This worked example follows a minibinder, 82 residues long and largely helical, set against the small subunit of a phage terminase from Tissierellales (the sequence shown may be one domain of it). In phages, this subunit helps the packaging machinery recognise viral DNA. No binding was measured: every structure and every effect described here is the output of a prediction model.

Target sequence: MDEIDMQGQLQAAREKRYKSRKRKRNVIKKGLLSQLDELGISGKHFEDLVEDYMSLWDTKNELIFDIEDKGVSVFYQNGANQWGYKKNDSVAELNRVNAQMLKIIASLHLQPEAKEDDGDFTL

Starting design, the first reference: MREFFKRLLELLKEAREKADDKKKEILDQMISNVEAAIRYGDLLFSSEEAARIYLRIKAKSALQIAPDPDIRKDIEILLEEV

A model of the two together, with the target as the first chain:
Amino acid sequence: MDEIDMQGQLQAAREKRYKSRKRKRNVIKKGLLSQLDELGISGKHFEDLVEDYMSLWDTKNELIFDIEDKGVSVFYQNGANQWGYKKNDSVAELNRVNAQMLKIIASLHLQPEAKEDDGDFTL
Amino acid sequence: MREFFKRLLELLKEAREKADDKKKEILDQMISNVEAAIRYGDLLFSSEEAARIYLRIKAKSALQIAPDPDIRKDIEILLEEV
């Protein structure tokens, strides 16, 4: 199997995930804005924070799939005789993005939406 | 998926109890991240697939630092089931 076929399969998977994510993104964004309206919170600043959250949500989910594609360790070479595996930098970035999302959730007093679930985490 | 996150959370807490101070700090961060995943779910993930991959990321990270072979075995079993 060629690298070209692998790249084509990766691109198709990214496009499928993007389309599915776009629908979910819109649902989540509307839900967050609805919660703010119920709390009497309005204004451009708060709408911008929700958009910032959704941008971080996009980035987090892209990082998740990027790490799956590349693994948690990546090959590196540092000079001719220095090489090995190191932690994928996207893992550290994932942690930072997640922390920023949680800060926005806390500052806006957003509630977890309880989906009608059966004890599983359904999306 | 919530049950898998809860299983990992318990294993992280067990690993934390046996870890040195440096590893405890890392495990505390992992514990906090897994607790947030359980609490916020859909607000954090685009799909069940994204949540499953995230769980695998955390489990593999925990596997690298868990000090006890029984805990490592339990994490490996979890990874095979997810």
């Amino acid at each position: 199997m060629d690298e070209i076929d692998m790249q084509g399969q990766l691109q198709a998977a990214r496009e499928k995930r993007y389309k599915s994510r776009k629908r979910k993104r819109n649902v989540i964004k509307k839900g967050l804005l609805s919660q703010l309206d119920e709390l009497g919170i309005s204004g451009k600043h708060f709408e911008d924070l929700v958009e910032d959250y959704m941008s971080l949500w996009d980035t987090k989910n892209e990082l998740i799939f990027d790490i799956e594609d590349k693994g948690v360790s990546v090959f590196y070479q540092n000079g001719a005789n220095q090489w090995g595996y190191k932690k994928n930098d996207s893992v550290a970035e994932l942690n930072r993005v997640n922390a920023q999302m949680l800060k926005i959730i806390a500052s806006l007093h957003l509630q977890p939406e309880a989906k009608e679930d059966d004890g599983d985490f359904t999306l | 998926m919530r049950e898998f996150f809860k299983r990992l959370l318990e294993l992280l807490k067990e690993a934390r109890e046996k870890a040195d101070d440096k590893k405890k700090e890392i495990l505390d961060q992992m514990i906090s991240n897994v607790e947030a995943a359980i609490r916020y779910g859909d607000l954090l993930f685009s799909s069940e697939e994204a949540a499953r991959i995230y769980l695998r990321i955390k489990a593999k990270s925990a596997l690298q630092i868990a000090p006890d072979p029984d805990i490592r075995k339990d994490i490996e079993i979890l990874l095979e089931e997810v």

In the predicted complex, the binder's second and third helices and the loop between them do most of the work. At the loop, F45 lies against the target's K60, I64 and F121, while S46 hydrogen-bonds to N61 and touches R21 and W57. On helix 2, Y40 rests on the target's L102, I105 and P112, D42 forms salt bridges with K24 and K115, and L43 meets L32. On helix 3, A50, I53, Y54 and I57 cover a largely greasy strip that includes I64, F65 and I67. At the binder's start, M1, R2 and F5 gather around the target's F121.

## Variant 1: D42→Q / L43→R / E48→D

Together, these substitutions are predicted to be deleterious, so the starting design remains the reference. There, D42 pairs with the target's K24 and K115, L43 sits on L32, and E48 has only a glancing contact with L123. The model finds no dependable placement for the variant, so its new contacts cannot be read. One likely factor is L43→R, which puts a charge where a greasy side chain met L32.

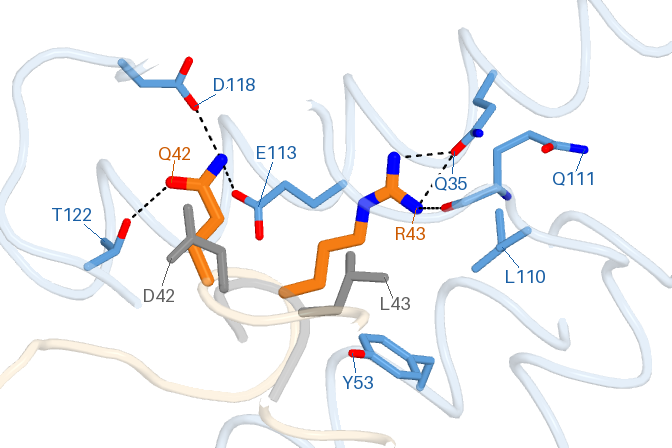
The L43→R and D42→Q substitutions, with the old side chains in gray, the new ones in orange and target residues, including Y53, E113 and T122, in blue. These views use one predicted model apiece and draw its polar contacts as dashes; the text counts only contacts that most of the models share.

## Variant 2: L44→Y / A51→L / I53→L

Predicted affinity decreases, and the reference is kept. In it, L44 contributes a backbone hydrogen bond to the target's K60, A51 touches F121, and I53 covers I64, F65 and E68. No reliable pose emerges for the variant. Added bulk at positions 44 and 51 may be hard to accommodate, but the three changes cannot be separated.

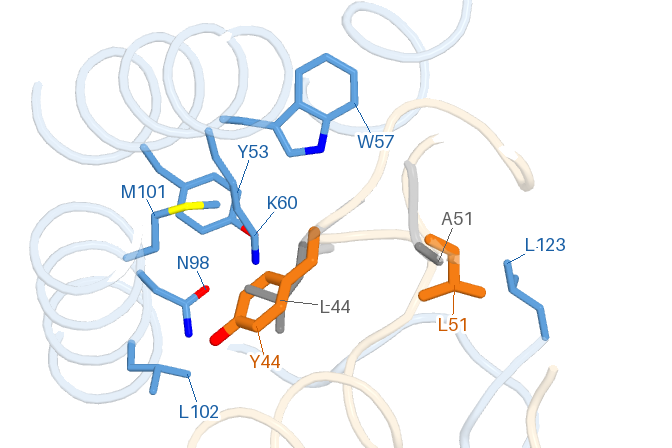
The L44→Y and A51→L substitutions near target residues W57, K60, L102 and L123.

## Variant 3: L43→N / F45→W

This pair is predicted to be deleterious; the reference does not change. L43 packs against the target's L32 and F45 against K60, I64 and F121, but the variant's own contacts are too uncertain to describe. Asparagine is polar and suits a greasy neighbour such as L32 less well, which may contribute. Whether the larger tryptophan also does harm is not resolved here.

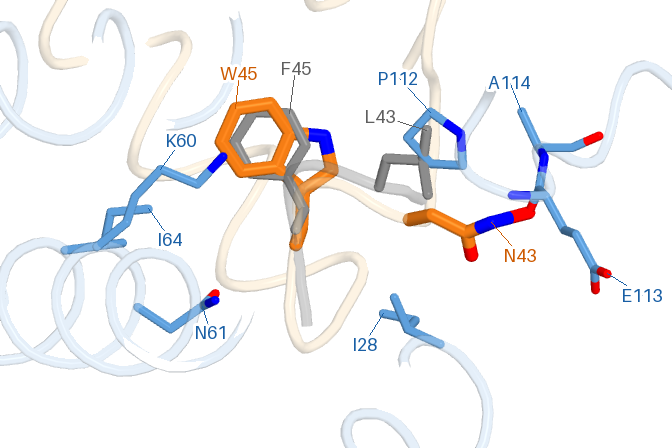
The L43→N and F45→W substitutions near target residues I28, K60, N61 and I64.

## Variant 4: F5→L / Y40→F / D42→I

The model again expects weaker binding, and none of the three substitutions is carried forward. This time the contacts can be followed. L5 loses the hold that F5 had on the target's F121. F40 keeps I105 and P112 but drops L102, and I42 touches K24 without the salt bridges of D42. Losing an aromatic side chain beside F121 is a plausible part of the cost.

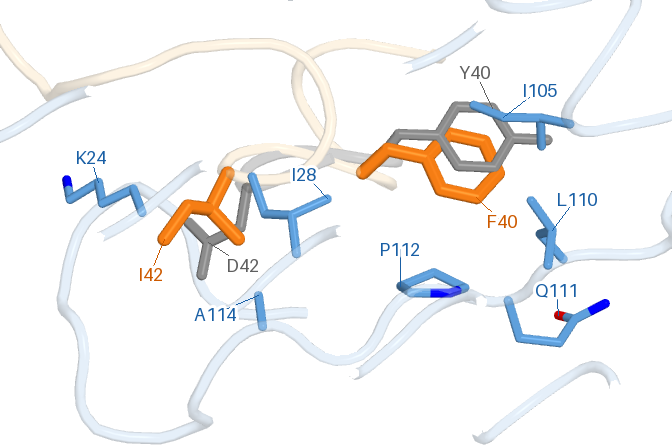
The D42→I and Y40→F substitutions near target residues K24, I105, L110 and P112.

## Variant 5: S46→D / A50→Y

Predicted affinity falls for this double substitution, leaving the reference in place. S46 is small and polar, hydrogen-bonded to the target's N61 through both backbone and side chain; A50 lies against I64 and F65. The variant has no trustworthy pose. Tyrosine is far larger than alanine, so crowding against I64 and F65 is a reasonable suspicion, though S46→D could matter as well.

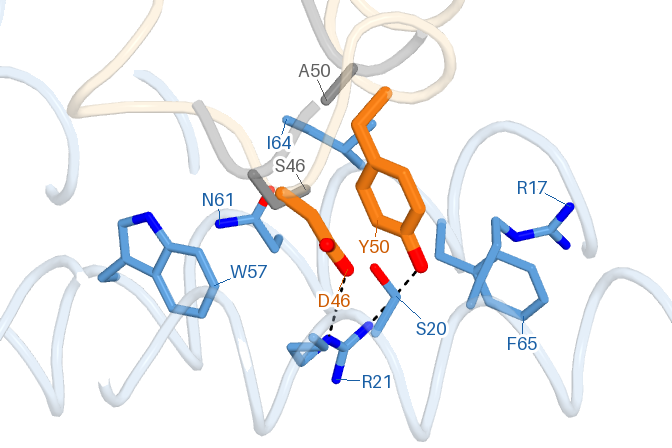
The S46→D and A50→Y substitutions near target residues R21, W57, N61, I64 and F65.

## Variant 6: G41→F / A50→I

Here the predicted effect is strongly deleterious, and the reference stands. G41 only grazes the target's F121 and L123, whereas A50 packs on I64 and F65. The predicted placement is too unsure to show what replaces these contacts. Both substitutions add considerable bulk, which may be more than the interface can absorb; the result does not say which one weighs more.

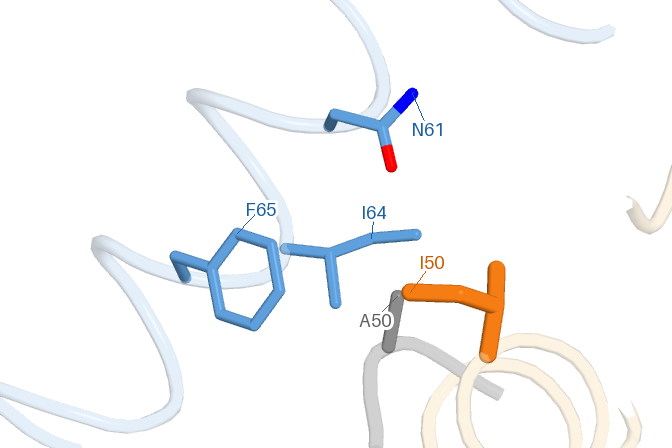
The A50→I substitution near target residues N61, I64 and F65.

## Variant 7: F45→W / Q64→R

This variant is predicted to be deleterious, and the same reference continues. F45 is the aromatic contact to the target's K60, I64 and F121, while Q64 lies at the edge, close to S73 but hardly touching it. With no firm pose, the contacts offer no explanation. Tryptophan keeps the aromatic character but is larger, so size is one possible problem.

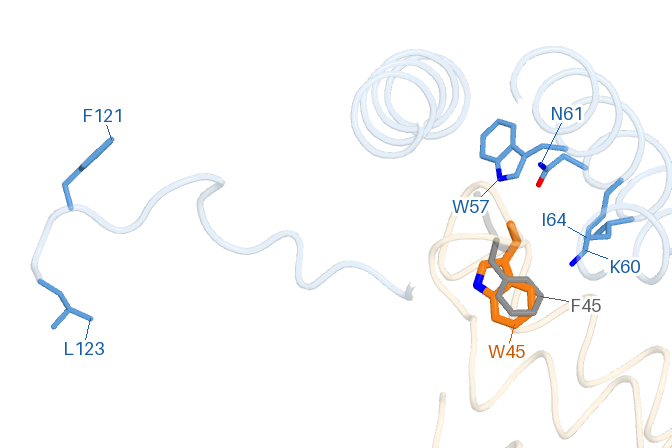
The F45→W substitution near target residues W57, K60, I64, F121 and L123.

## Variant 8: N33→I / L43→V

Predicted affinity decreases once more, and the reference is unchanged. N33 sits near the target's N95 and N98 with little contact; L43 packs on L32, and its backbone hydrogen-bonds to Y53 and W57. The variant's placement is unreliable. Isoleucine cannot hydrogen-bond to the two asparagines through its side chain, which may count against it, and valine offers L32 less surface than leucine.

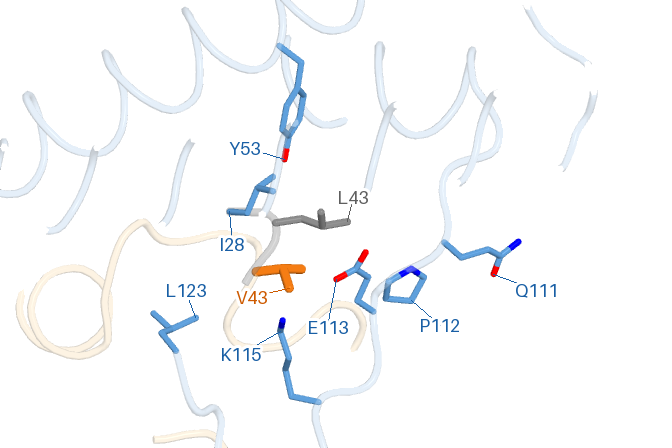
The L43→V substitution, with the variant laid onto the earlier design's pose, near target residues I28, Y53, P112 and L123.

## Variant 9: D42→N / L44→M

The pair is predicted to be strongly beneficial, and both substitutions pass into a new reference. N42 gives up the salt bridges to the target's K24 and K115, but packs on T122 and hydrogen-bonds to the backbone of L123. M44 now reaches L102, and its backbone bonds to W57 and N61 instead of K60. Elsewhere, N33 gains a hydrogen bond to N98, while A50 loses I64. A neutral, polar side chain seems to suit position 42, although the gain belongs to the pair.

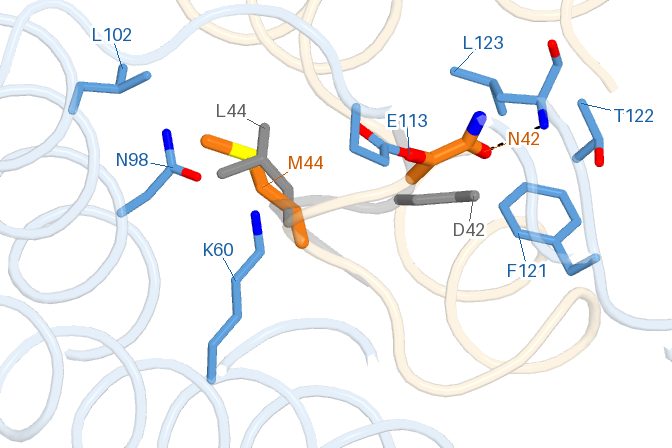
The L44→M and D42→N substitutions near target residues L102, E113, T122 and L123.

## Variant 10: I53→A / I65→V

Predicted affinity increases, and this variant becomes the reference. A53 gives up the contacts that I53 made with the target's I64 and F65, keeping only E68. Around it, R56 forms a salt bridge with E68, and I57 now packs on I64 and E68. The smaller side chain may make room for this pairing of opposite charges. Position 65 has no steady target contact before or after, so its part is unclear.

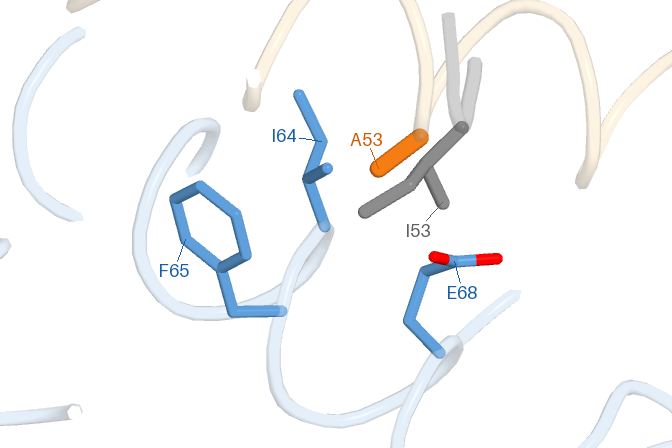
The I53→A substitution near target residues I64, F65 and E68.

## Variant 11: V34→T / R39→A / S61→L

These three substitutions are predicted to be beneficial together, and all are carried forward in a new reference. L61 packs on the target's V72 and V91, which S61 hardly met: a greasy side chain facing greasy neighbours. A39 gains a backbone-to-backbone hydrogen bond with E113. R2 forms a salt bridge with E113 and bonds to the backbone of G119, while Y40 loses L102. Position 34 makes no steady contact in either design. The individual shares remain unknown.

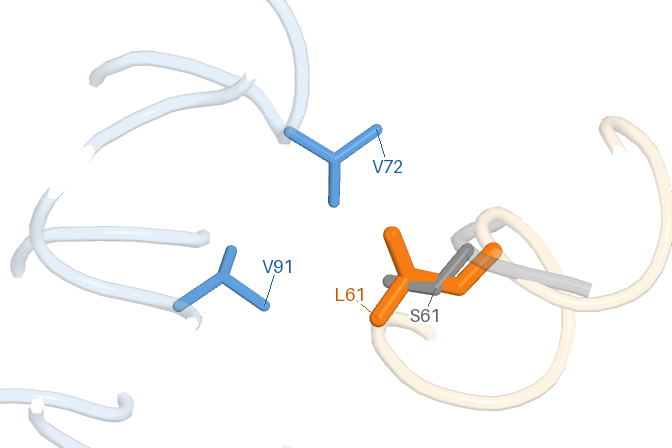
The S61→L substitution near target residues V72 and V91.

## Variant 12: F45→E / K58→S

A large loss of affinity is predicted, so the reference is retained. Its F45 packs on the target's I64 and L123. E45 replaces this with a salt bridge to K60 and a backbone hydrogen bond to K24, while S58 loses the hydrogen bond K58 made to N95. The new charge pairing apparently does not make up for the lost greasy contact, though K58→S may share the blame.

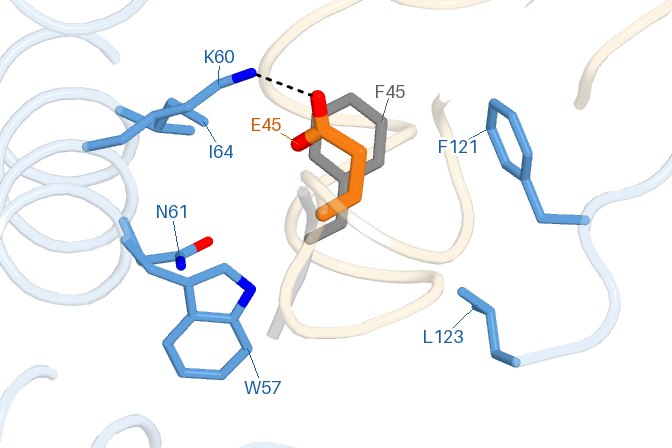
The F45→E substitution near target residues K60, I64, F121 and L123.

## Variant 13: Y40→F / N42→D / A53→I

This combination is predicted to be strongly deleterious and is not adopted. F40 retains the target's I105, Q111 and P112 but loses the side-chain hydrogen bond to the backbone of L110. D42 regains a salt bridge with K24, yet brings a negative charge close to E113, where N42 made hydrogen bonds. I53 recovers I64 and F65, without a net benefit. Repulsion between D42 and E113 is a likely contributor.

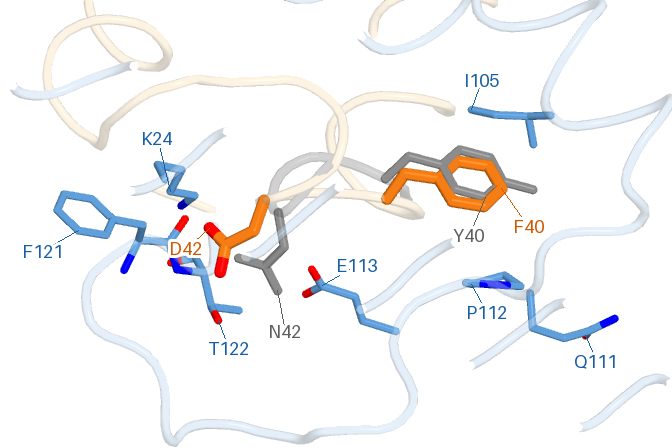
The N42→D and Y40→F substitutions near target residues K24, I105, P112, E113 and T122.

## Variant 14: Y40→M / Y54→L

Predicted affinity drops sharply, and the reference holds. M40 packs on the target's L102 and I105 but loses Q111, P112 and the hydrogen bond to the backbone of L110. L54 keeps I64 while giving up K60 and L94. Both substitutions remove an aromatic ring and a hydroxyl group, which probably explains some of the loss, but the two positions are not separated.

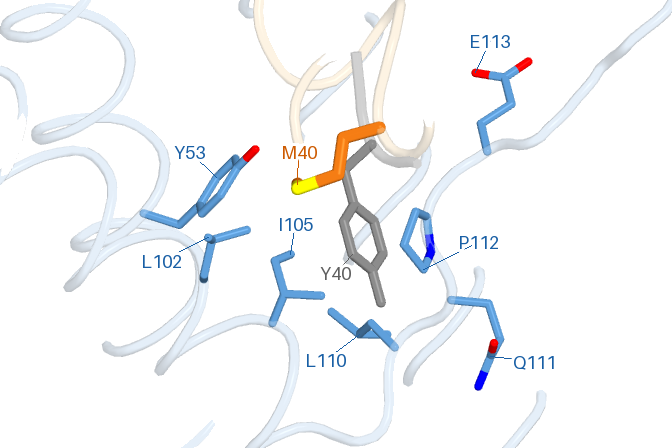
The Y40→M substitution near target residues L102, I105, L110, Q111 and P112.

## Variant 15: A36→G / L61→V / D74→N

The combined effect is predicted to be neutral, and the reference is left as it was. G36 nearly loses the contact A36 made with the target's L102, and V61 still packs on V72 but no longer on V91. Position 74 has no steady contact in either case. Valine remains greasy, which may be why the shorter side chain is tolerated.

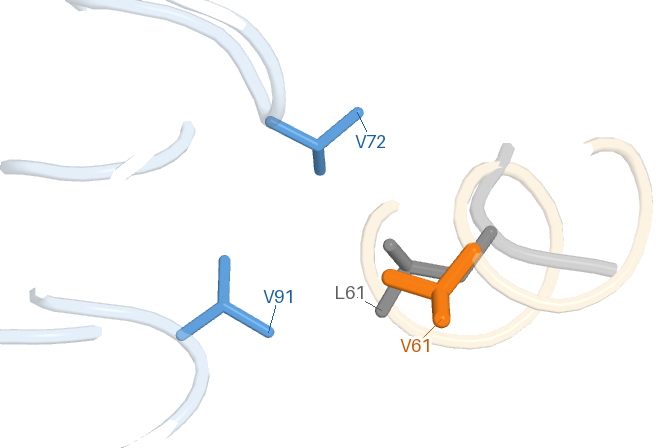
The L61→V substitution near target residues V72 and V91.

## Variant 16: R2→S / F5→L / N42→K

The model predicts a deleterious effect, and the reference persists. S2 loses the salt bridge to the target's E113 and instead contacts L123. L5 again has no steady contact where F5 met F121. K42 packs on E113, D118 and F121 but lacks the hydrogen bonds of N42 to E113 and T122. Losing the opposite-charge pairing at position 2 plausibly contributes, alongside the other two changes.

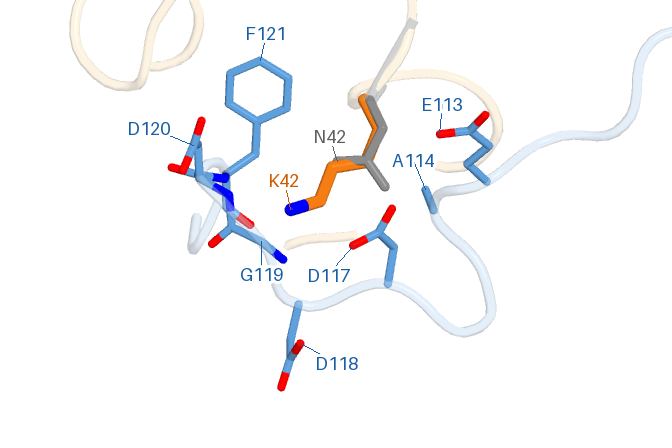
The N42→K substitution near target residues E113, D118, G119 and F121.

## Variant 17: A39→K / Y40→F / M44→I

Predicted affinity decreases greatly, and none of these substitutions is kept. K39 loses the backbone bond that A39 shared with the target's E113. F40 keeps I105 and P112 but lacks the hydroxyl that reached the backbone of L110. I44 preserves the backbone bonds to W57 and N61 while trading L102 for K60. The missing hydroxyl is one plausible cost among three changes.

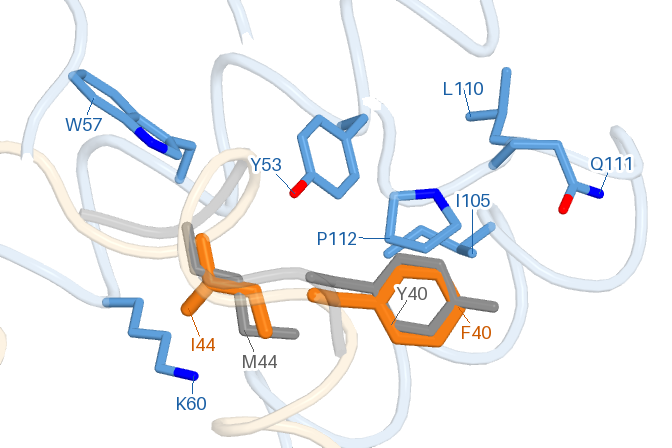
The M44→I and Y40→F substitutions near target residues W57, K60, I105, L110 and P112.

## The best design and what the target wants

The best design is the reference set by variant 11, with D42→N, L44→M, I53→A, I65→V, V34→T, R39→A and S61→L. Its predicted affinity is much higher than that of the starting design.

Final design: MREFFKRLLELLKEAREKADDKKKEILDQMISNTEAAIAYGNLMFSSEEAARAYLRIKAKLALQVAPDPDIRKDIEILLEEV

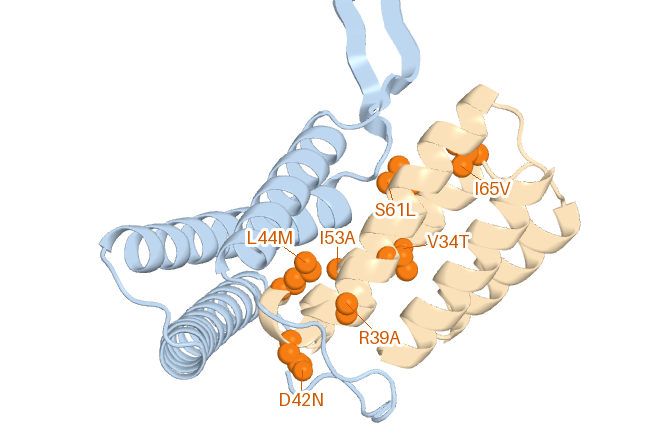
The whole final complex, with the target in pale blue, the binder in pale orange and the side chains that differ from the start as orange spheres.

The predictions favor a mostly greasy core with well-placed polar contacts. At position 45, phenylalanine facing the target's I64 and L123 outlasts tryptophan and glutamate. Leucine at 43 outlasts arginine, asparagine and valine, and phenylalanine at 5, beside F121, outlasts leucine. All these alternatives were tried alongside other changes, so the preferences are suggestive rather than proven.

Position 40 favors tyrosine, which combines an aromatic ring with a hydroxyl that reaches the backbone of L110; every variant with phenylalanine or methionine there fares worse. Position 42 favors asparagine, a neutral hydrogen-bonding partner for E113 and T122. Arginine at 2 suits the negative charge of E113, and S46 supplies hydrogen bonds to N61.

Along helix 3, small residues at 50 and 53 appear to serve best, leaving I57 and Y54 to cover I64 and R56 to pair with E68. Position 61 favors a greasy side chain against V72 and V91, with leucine and valine predicted to be about equal in the combinations tried.

What to avoid, on these predictions, is extra bulk at 50, a negative charge at 42 near E113, and a charge in place of the greasy side chains at 43 and 45. A new salt bridge or a larger contact surface is no guarantee of improvement: E45 and I53 each gained contacts in variants that were predicted to bind far less well.